A tryptophan on a loop was the landmark of this site, with several side chains of the starting binder gathered around its broad ring. It belonged to the target, a BioF2-like acetyltransferase domain-containing protein from Bacteroidales. All structures and binding changes described here were computed, not measured at the bench.

Target sequence: MSCRRLRAENLGAECSRMCLFGPIVGRRNSILRWNKMWTFNICNDWNTISSPQYVAWWKNLLDTSLTSHVFYHPTLVKAWIETYSPLRNMTPFFISGVDADSGNEVFFPMIVWRRNWKHIWLKIALPVGFSDYDYHDPIFRVMPSDVGLFWNELVSLLKTYDFDKVIIDGIKEHLVYKDENWHRNEPCPYLNLSNIQNEDQLLMFFKSSLRGDIRRQIRRMNEIGEVSLKEYSFFDEAKITFQKFIQEHSLRWPHAYKAPYFHQNMLVEGLNSIVHFSSLNIGRVAVAWHLGFEYDGVYYYYMPAGDHSYSNLSPTKIHLYFLIRRAIEKGYKIFDHLRGEENYKQGFSNGLDYVNSLTINNQSLGSEIKNGIEKIISKLR

Starting minibinder, 65 residues: MRFRRGDHLSFEESLSLSQEDFFEFLLFTDIDEDEAEDYLWYYFRNRGHSYRSIRRIAFEFFFSF

Computed backbone of the complex, before any changes:
Amino acid sequence: MSCRRLRAENLGAECSRMCLFGPIVGRRNSILRWNKMWTFNICNDWNTISSPQYVAWWKNLLDTSLTSHVFYHPTLVKAWIETYSPLRNMTPFFISGVDADSGNEVFFPMIVWRRNWKHIWLKIALPVGFSDYDYHDPIFRVMPSDVGLFWNELVSLLKTYDFDKVIIDGIKEHLVYKDENWHRNEPCPYLNLSNIQNEDQLLMFFKSSLRGDIRRQIRRMNEIGEVSLKEYSFFDEAKITFQKFIQEHSLRWPHAYKAPYFHQNMLVEGLNSIVHFSSLNIGRVAVAWHLGFEYDGVYYYYMPAGDHSYSNLSPTKIHLYFLIRRAIEKGYKIFDHLRGEENYKQGFSNGLDYVNSLTINNQSLGSEIKNGIEKIISKLR
Amino acid sequence: MRFRRGDHLSFEESLSLSQEDFFEFLLFTDIDEDEAEDYLWYYFRNRGHSYRSIRRIAFEFFFSF
Repeated sequence: MSCRRLRAENLGAECSRMCLFGPIVGRRNSILRWNKMWTFNICNDWNTISSPQYVAWWKNLLDTSLTSHVFYHPTLVKAWIETYSPLRNMTPFFISGVDADSGNEVFFPMIVWRRNWKHIWLKIALPVGFSDYDYHDPIFRVMPSDVGLFWNELVSLLKTYDFDKVIIDGIKEHLVYKDENWHRNEPCPYLNLSNIQNEDQLLMFFKSSLRGDIRRQIRRMNEIGEVSLKEYSFFDEAKITFQKFIQEHSLRWPHAYKAPYFHQNMLVEGLNSIVHFSSLNIGRVAVAWHLGFEYDGVYYYYMPAGDHSYSNLSPTKIHLYFLIRRAIEKGYKIFDHLRGEENYKQGFSNGLDYVNSLTINNQSLGSEIKNGIEKIISKLR
Repeated sequence: MRFRRGDHLSFEESLSLSQEDFFEFLLFTDIDEDEAEDYLWYYFRNRGHSYRSIRRIAFEFFFSF
């Protein structure tokens, strides 16, 4: 018999005598933890989400949270949503929540994407920015005491919707509960700057071969012209060189530009706030560019490009060195290389984090029918 | 190069394809969405693409088809 069934029967009997419940009373306290602790609200309406009241609450939460990151800054979220919602059949699914016990708050902006796969429409829930942004940590007012409970309750809520798939990726190690449902993905290298206070200390942090290479390449550049970091304060100043940046970046990543105003809109809206755009110049000539972010003492190394005709001088590597030196000068705590373990990151990092993913698949008769229709269509091509 | 239902390549065999032929393999064979994503990651990882580049390629590919 379960404790619940015995207590129900005892409520109908005269077994209310208190001395019989000592150990069982302790188990009743454990049963109370079964109650839902989080109350979630879903907002699907972009006008409500972009209202001054909603954005003010959102920004306040972001600015006061220990789980904050730049990718959930309103500037970046709005740029992404306003670009892709009308172009890619995506609708907002912005989650907010309150923990009834502690009063803790959470913000987790998601979308619903109606994706076509071989002429079959799939309904997929994903975090905002999943295509372009690296981190998708929910923003908590304070660190939750039981992050596993949060995820279990959120997953239970998401399962009540008719999604074909839910993909929650880009969640840092400190916000996951280690179990078989979470999959560890890419490393996220970073440079902790707390013990690197000036350029001399930075140079001594590098291995001697990297230090020598940095010095050598700067000398080679200076034989051509004065090497400098140029920072851009507003879009009109940046406009011409930004077009060159996009051209050089698109040579390597041509698929990245099917929404041509996305990165331009970031610069227009975000320069002198959280968006940073710079070039490495030899004399007056830009030889490398970087579009990045700065928020809450962290510099994010997001989107570099080098002029391919200067590739023998390693212009993106030298630009990265100049950006790290700048981050030290500005007193930043972290230089974040974001997701991926590219070779160049090894020499420029002293710490390693990871992102994790959780996937919910709704395998049903409907999914089998969708797959069957797809196979028929494939035969006709 | 043309692909049809029933054609199959291993991950390593897919590396020999041009990019155009690789996308035709993903589209015109019997592989499902999850398999297609696995092939896509394997193919571009082995061609030196960064994580962000591969996510962007995958997004644009799956949006288009």

That tryptophan, Trp117, met the binder's third and fourth helices. The fourth helix also set Phe59 against the target's Tyr84, Met90, Trp113 and Phe130, and paired Arg52 and Arg56 with the target's Asp134 and Asp132. A script chose the edits, making each mutant from the incumbent, the best binder design up to that point.

## Mutant 1: I57V

The edit I57V shortened a fourth-helix side chain that lay against the target's His255. Predicted affinity increased, and the mutant became the incumbent. Val57 rested on the neighbouring target residue, Ala256. Valine keeps isoleucine's branched shape with one carbon fewer, which may have suited this target loop in the pose of the time.

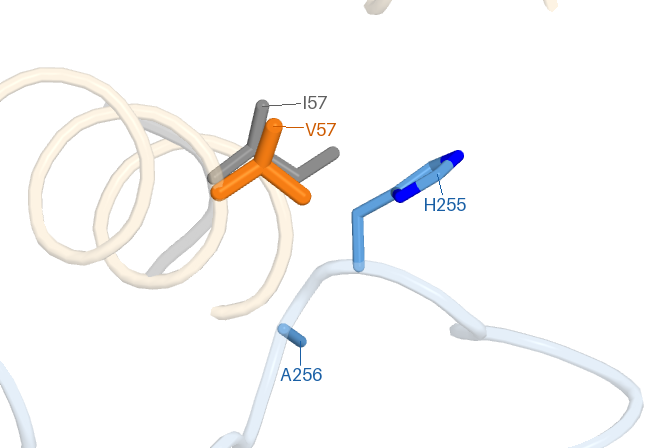
I57V is shown beside the target's His255 and Ala256, with the old side chain gray, the new one orange and target residues blue. Here and below, any dashes link polar atoms that lie close in one sampled model; a bond that most other predictions lack is treated as absent in the text.

## Mutant 2: Q19P/S50P

Q19P/S50P introduced two prolines. Gln19, in the second helix, had hydrogen-bonded to the target's His255, while Ser50, just before the fourth helix, had grazed the target's Trp253 and Glu342. Predicted binding was stronger, and both edits were kept.

Pro19 lay against His255, and Pro50 made fuller contact with Trp253 and Glu342. Nearby, the binder's Tyr51 and Arg52 gained hydrogen bonds to the target's Glu342 and Asp132. Proline offers a nonpolar ring and a restrained backbone, either of which could have helped, though neither edit was tested alone.

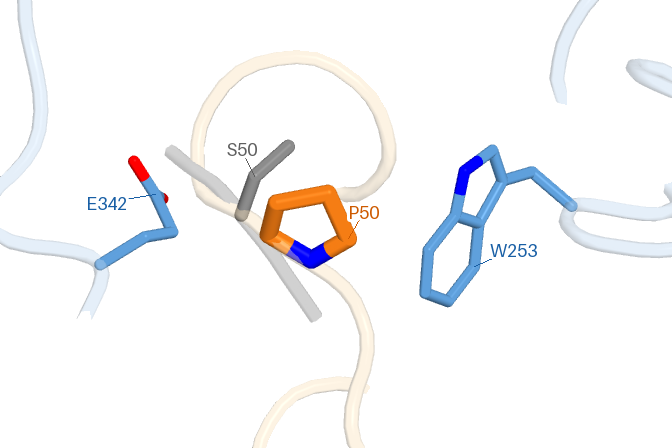
S50P is shown with the target's Trp253 and Glu342.

## Mutant 3: R5K/L27T

R5K/L27T replaced a loop arginine that sat near the like charge of the target's Arg381, and a second-helix leucine that by then only brushed the target's Trp117 and Lys118. The pair was expected to enhance affinity and was carried forward. Thr27 made a backbone hydrogen bond to Lys118, whereas Lys5 found no lasting partner. Relief of charge repulsion was one possible reason, but the contacts did not single out either edit.

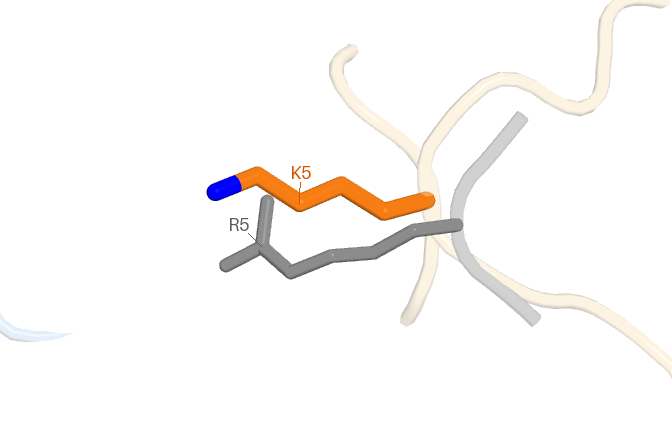
R5K is shown with no target residue near enough to be drawn.

## Mutant 4: D32T/F63L

In D32T/F63L, the first edit altered a loop residue at the fringe of the target's Trp117. The second removed a fourth-helix ring that touched the target's Tyr84, Leu87, Arg88, Met90 and Trp113. Predicted binding was essentially unchanged, so the incumbent stayed.

Thr32 remained peripheral, and Leu63 still reached Tyr84, Arg88 and Trp113. A smaller hydrophobic side chain apparently covered enough of this patch.

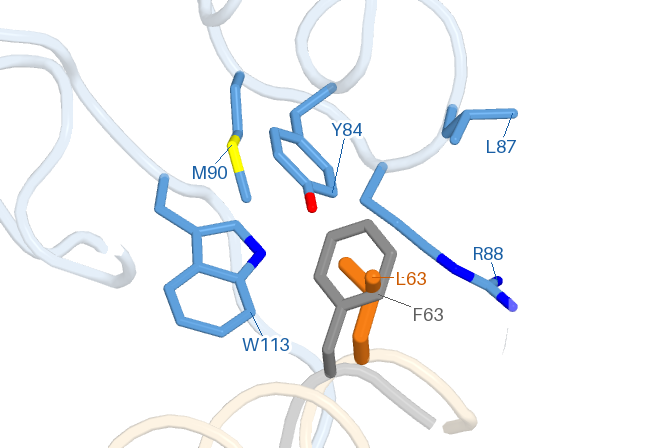
F63L is shown among the target's Tyr84, Leu87, Arg88, Met90 and Trp113.

## Mutant 5: E33A/H49Y/F63L/F65H

E33A/H49Y/F63L/F65H repeated the leucine edit in new company. Glu33, in the third helix, had formed salt bridges with the target's Arg115 and Lys165. The binder's loop residue His49 had leaned on the target's Trp253, and its terminal Phe65 on the target's Asn116 and Trp117. Predicted affinity was higher, and all four edits entered the incumbent.

Tyr49 kept the Trp253 contact and added a hydrogen bond to the backbone of the target's Pro254. Ala33 gave up the salt bridges but stayed against Trp117, His65 only skimmed that ring, and Leu63 sat as in the previous mutant. The tyrosine's new bond was a plausible contributor, although the four effects could not be separated.

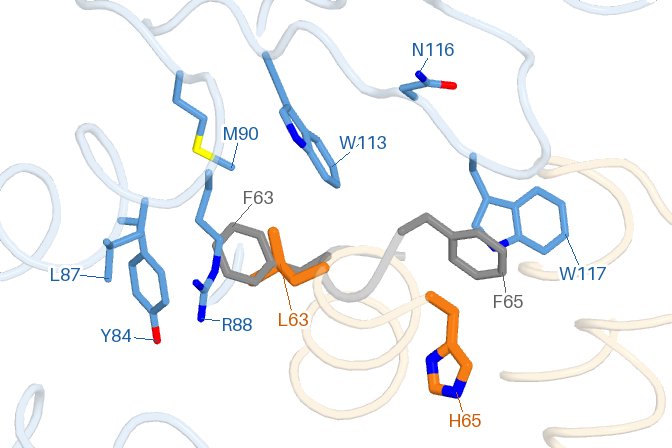
F63L and F65H are shown with target residues including Tyr84, Arg88, Trp113, Asn116 and Trp117.

## Mutant 6: D32T/Y51G/S53E/E60G

D32T/Y51G/S53E/E60G combined the earlier loop edit beside the target's Trp117 with three in the fourth helix. There, Tyr51 had hydrogen-bonded to the target's Asp169 and Arg339, while Ser53 and Glu60 had touched the target's Trp253 and Lys258, respectively. Predicted binding improved, and the set was retained.

The binder shifted on the target. Glu53 hydrogen-bonded to the target's His249 while staying against Trp253, Thr32 reached the target's Lys375, and both glycines made little contact. The binder's Ile31 and Ala33 gained backbone hydrogen bonds to the target's Trp117 and Glu374. Removing two side chains may have let the binder settle differently, so the gain could have belonged to the pose as a whole.

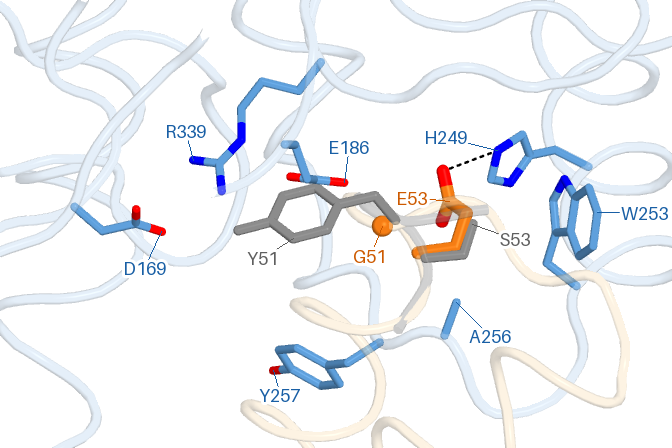
Y51G and S53E are shown with target residues including Asp169, Glu186, His249, Trp253 and Arg339.

## Mutant 7: Y49L/R56E

Y49L/R56E exchanged the tyrosine beside the target's Trp253 and Pro254 and reversed a fourth-helix charge. Arg56 had formed a salt bridge with the target's Asp132 and hydrogen bonds with its His263 and Tyr302. Predicted affinity decreased sharply, and the mutant was discarded.

In a shifted pose, Leu49 had no stable partner and Glu56 lay against the target's Ser131 and His255. The binder's Pro19, Phe23 and Phe44 all lost contact with His255. Breaking the charge pair probably mattered, though losing the tyrosine may also have contributed.

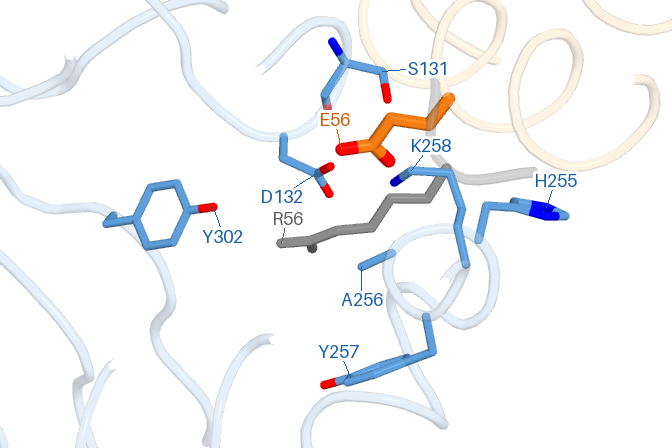
R56E is shown with target residues including Ser131, Asp132, His255 and Tyr302.

## Mutant 8: F23E/R56E

F23E/R56E joined the same reversal opposite the target's Asp132 to the removal of a second-helix ring that rested on the target's His255. Predicted binding was much weaker, and neither edit was kept.

Glu23 made no persistent contact, and Glu56 faced the like charge of Asp132. The binder's Arg55 also lost its salt bridge to the target's Asp134. Two large losses sharing R56E suggested that this acidic region disfavored a carboxylate, although that edit was never made alone.

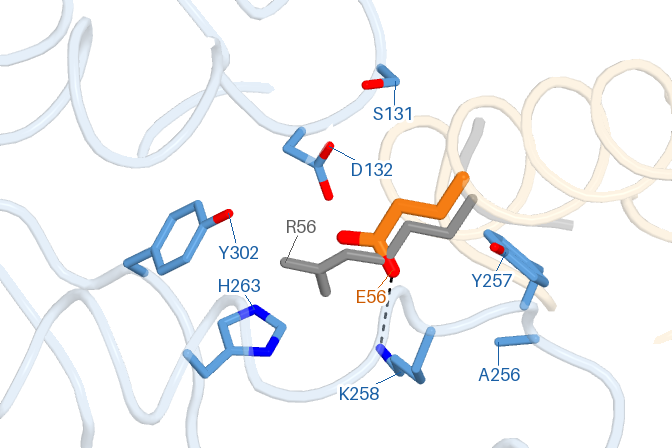
R56E is shown with target residues including Asp132, Ala256, His263 and Tyr302.

## Mutant 9: T27L/V57I

T27L/V57I restored two starting residues. Thr27 had been in marginal contact with the target's Lys118, and Val57 had touched the target's His255 and Ala256. Predicted affinity hardly moved, leaving the incumbent in place.

Leu27 reached the target's Trp117, and Ile57 kept valine's partners. Valine's earlier advantage may have depended on the earlier pose, or the two edits may have offset each other.

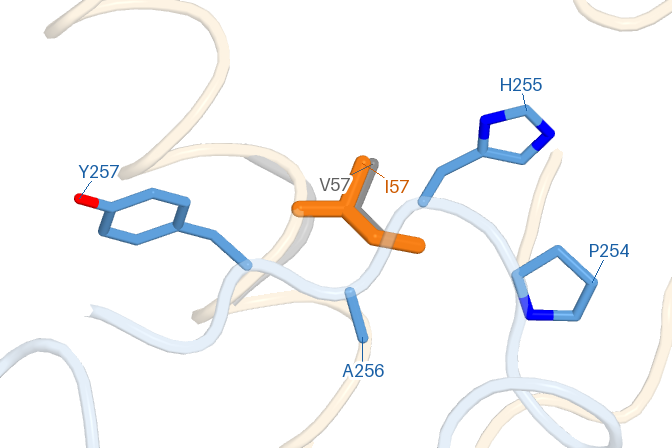
V57I is shown beside the target's Pro254, His255, Ala256 and Tyr257.

## Mutant 10: R52W/R56P

R52W/R56P replaced two fourth-helix arginines, which had paired with the target's Asp134 and Asp132 and both hydrogen-bonded to its Tyr302. Predicted binding was greatly reduced, and the incumbent stood.

The mutant could not be placed reliably, so its contacts were unknown. Neither replacement could form a salt bridge, and a proline within the helix probably distorted it as well.

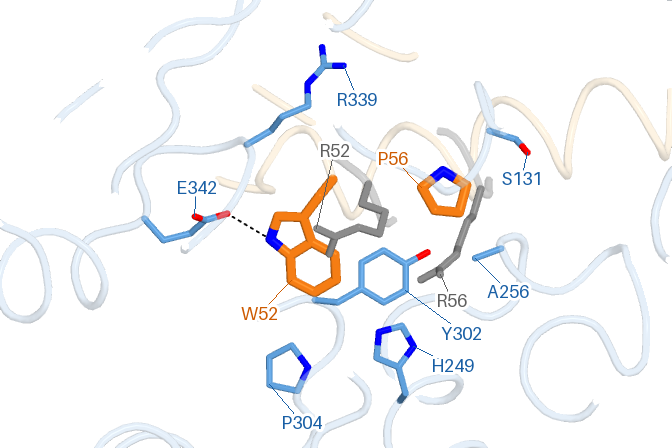
R52W and R56P are shown with target residues including Ser131, His249, Ala256, Tyr302 and Arg339.

## Mutant 11: D30W/A33N/R52I/R55T

D30W/A33N/R52I/R55T spanned two regions. The loop residue Asp30 had touched the target's Ser378 and Lys379, and Ala33 the target's Trp117 and Glu374. Arg52 and Arg55 had both paired with the target's Asp134, and Arg55 also with its Glu186. Predicted affinity was far lower, and the edits were dropped.

Again no dependable arrangement emerged. Loss of positive charge facing the acidic residues was a likely cause, but the added bulk at binder positions 30 and 33 could not be excluded.

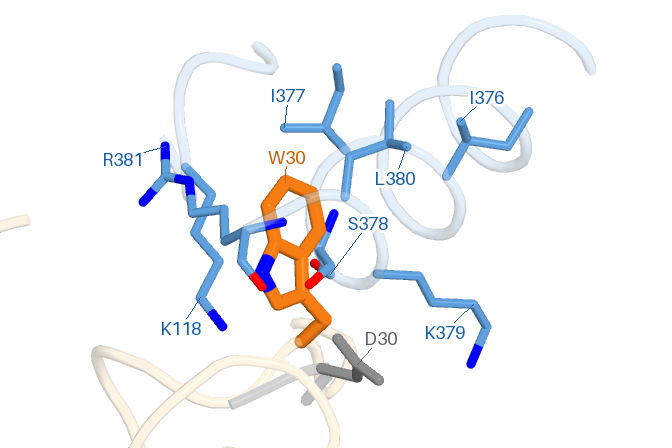
D30W is shown with the mutant laid onto the incumbent's pose, near target residues including Lys118, Ser378 and Lys379.

## Mutant 12: K5R

K5R revisited a loop residue that by now lay along the target's C-terminus, hydrogen-bonding to the backbone of its Ile377, Ser378 and Lys379. Predicted binding was about the same, and lysine was retained. Arg5 bonded instead to the target backbone at Lys379, Leu380 and Arg381, suggesting that either long, basic side chain could serve in this pose.

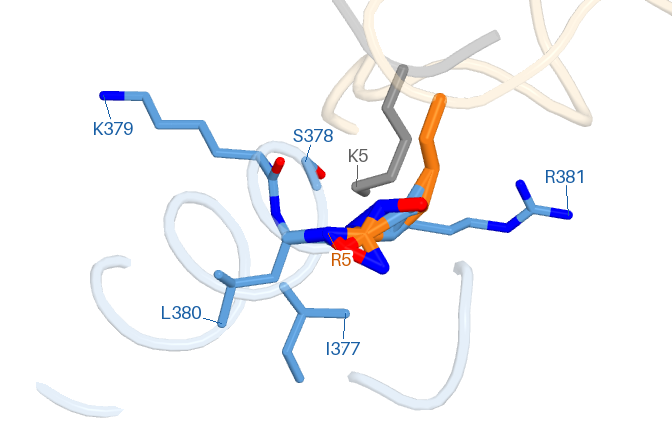
K5R is shown along the target's Ile377, Ser378, Lys379, Leu380 and Arg381.

## Mutant 13: S16D/T32S

S16D/T32S changed a first-helix serine with no regular target partner and trimmed the threonine resting on the target's Lys375. There was no appreciable change in predicted affinity, and neither edit was adopted.

Asp16 stayed unengaged, Ser32 merely grazed the target's Trp117, and the binder's Ala33 lost its backbone bond to the target's Glu374. The lost contacts seemed to count for little.

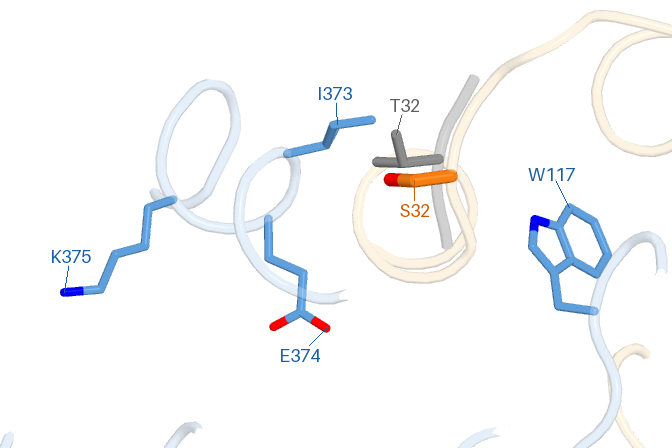
T32S is shown with the target's Trp117, Ile373, Glu374 and Lys375.

## What the predictions favored

The best design was mutant 6, whose predicted binding was far stronger than that of the start. It carried R5K/Q19P/L27T/D32T/E33A/H49Y/S50P/Y51G/S53E/I57V/E60G/F63L/F65H.

Final sequence: MRFRKGDHLSFEESLSLSPEDFFEFLTFTDITADEAEDYLWYYFRNRGYPGREIRRVAFGFFLSH

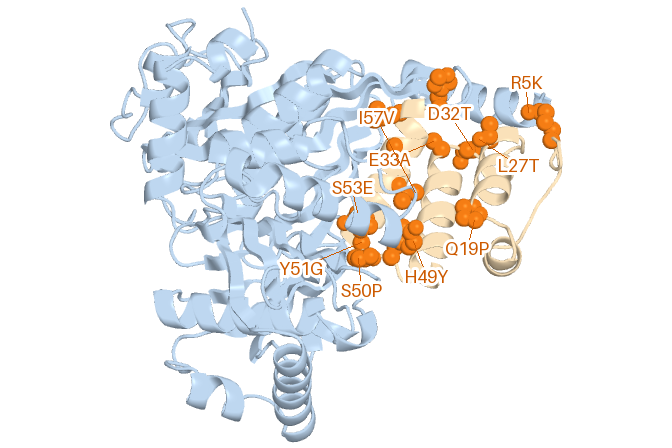
The whole final complex is shown with the target pale blue, the binder pale orange and side chains that differ from the start as orange spheres.

Above all, the predictions favored a helix presenting Arg52, Arg55 and Arg56 to the target's acidic Asp132, Asp134 and Glu186. Every large loss involved replacing at least one of these arginines, always alongside another edit. Farther along that helix, Phe59, Phe61 and Phe62 covered the target's aromatic surface around Trp113 and Trp117, though they were never varied.

The target's loop from Trp253 to Ala256 was best matched by rings and compact nonpolar groups: the binder's Pro19, Phe23, Phe44, Tyr49, Pro50 and Val57. The binder appeared to tolerate lysine or arginine at position 5, various small polar residues at 32, and leucine or phenylalanine at 63. The predictions argued against acidic or uncharged replacements in the arginine cluster and proline in the middle of its helix, and, less certainly, against stripping the aromatic rings from positions 23 and 49.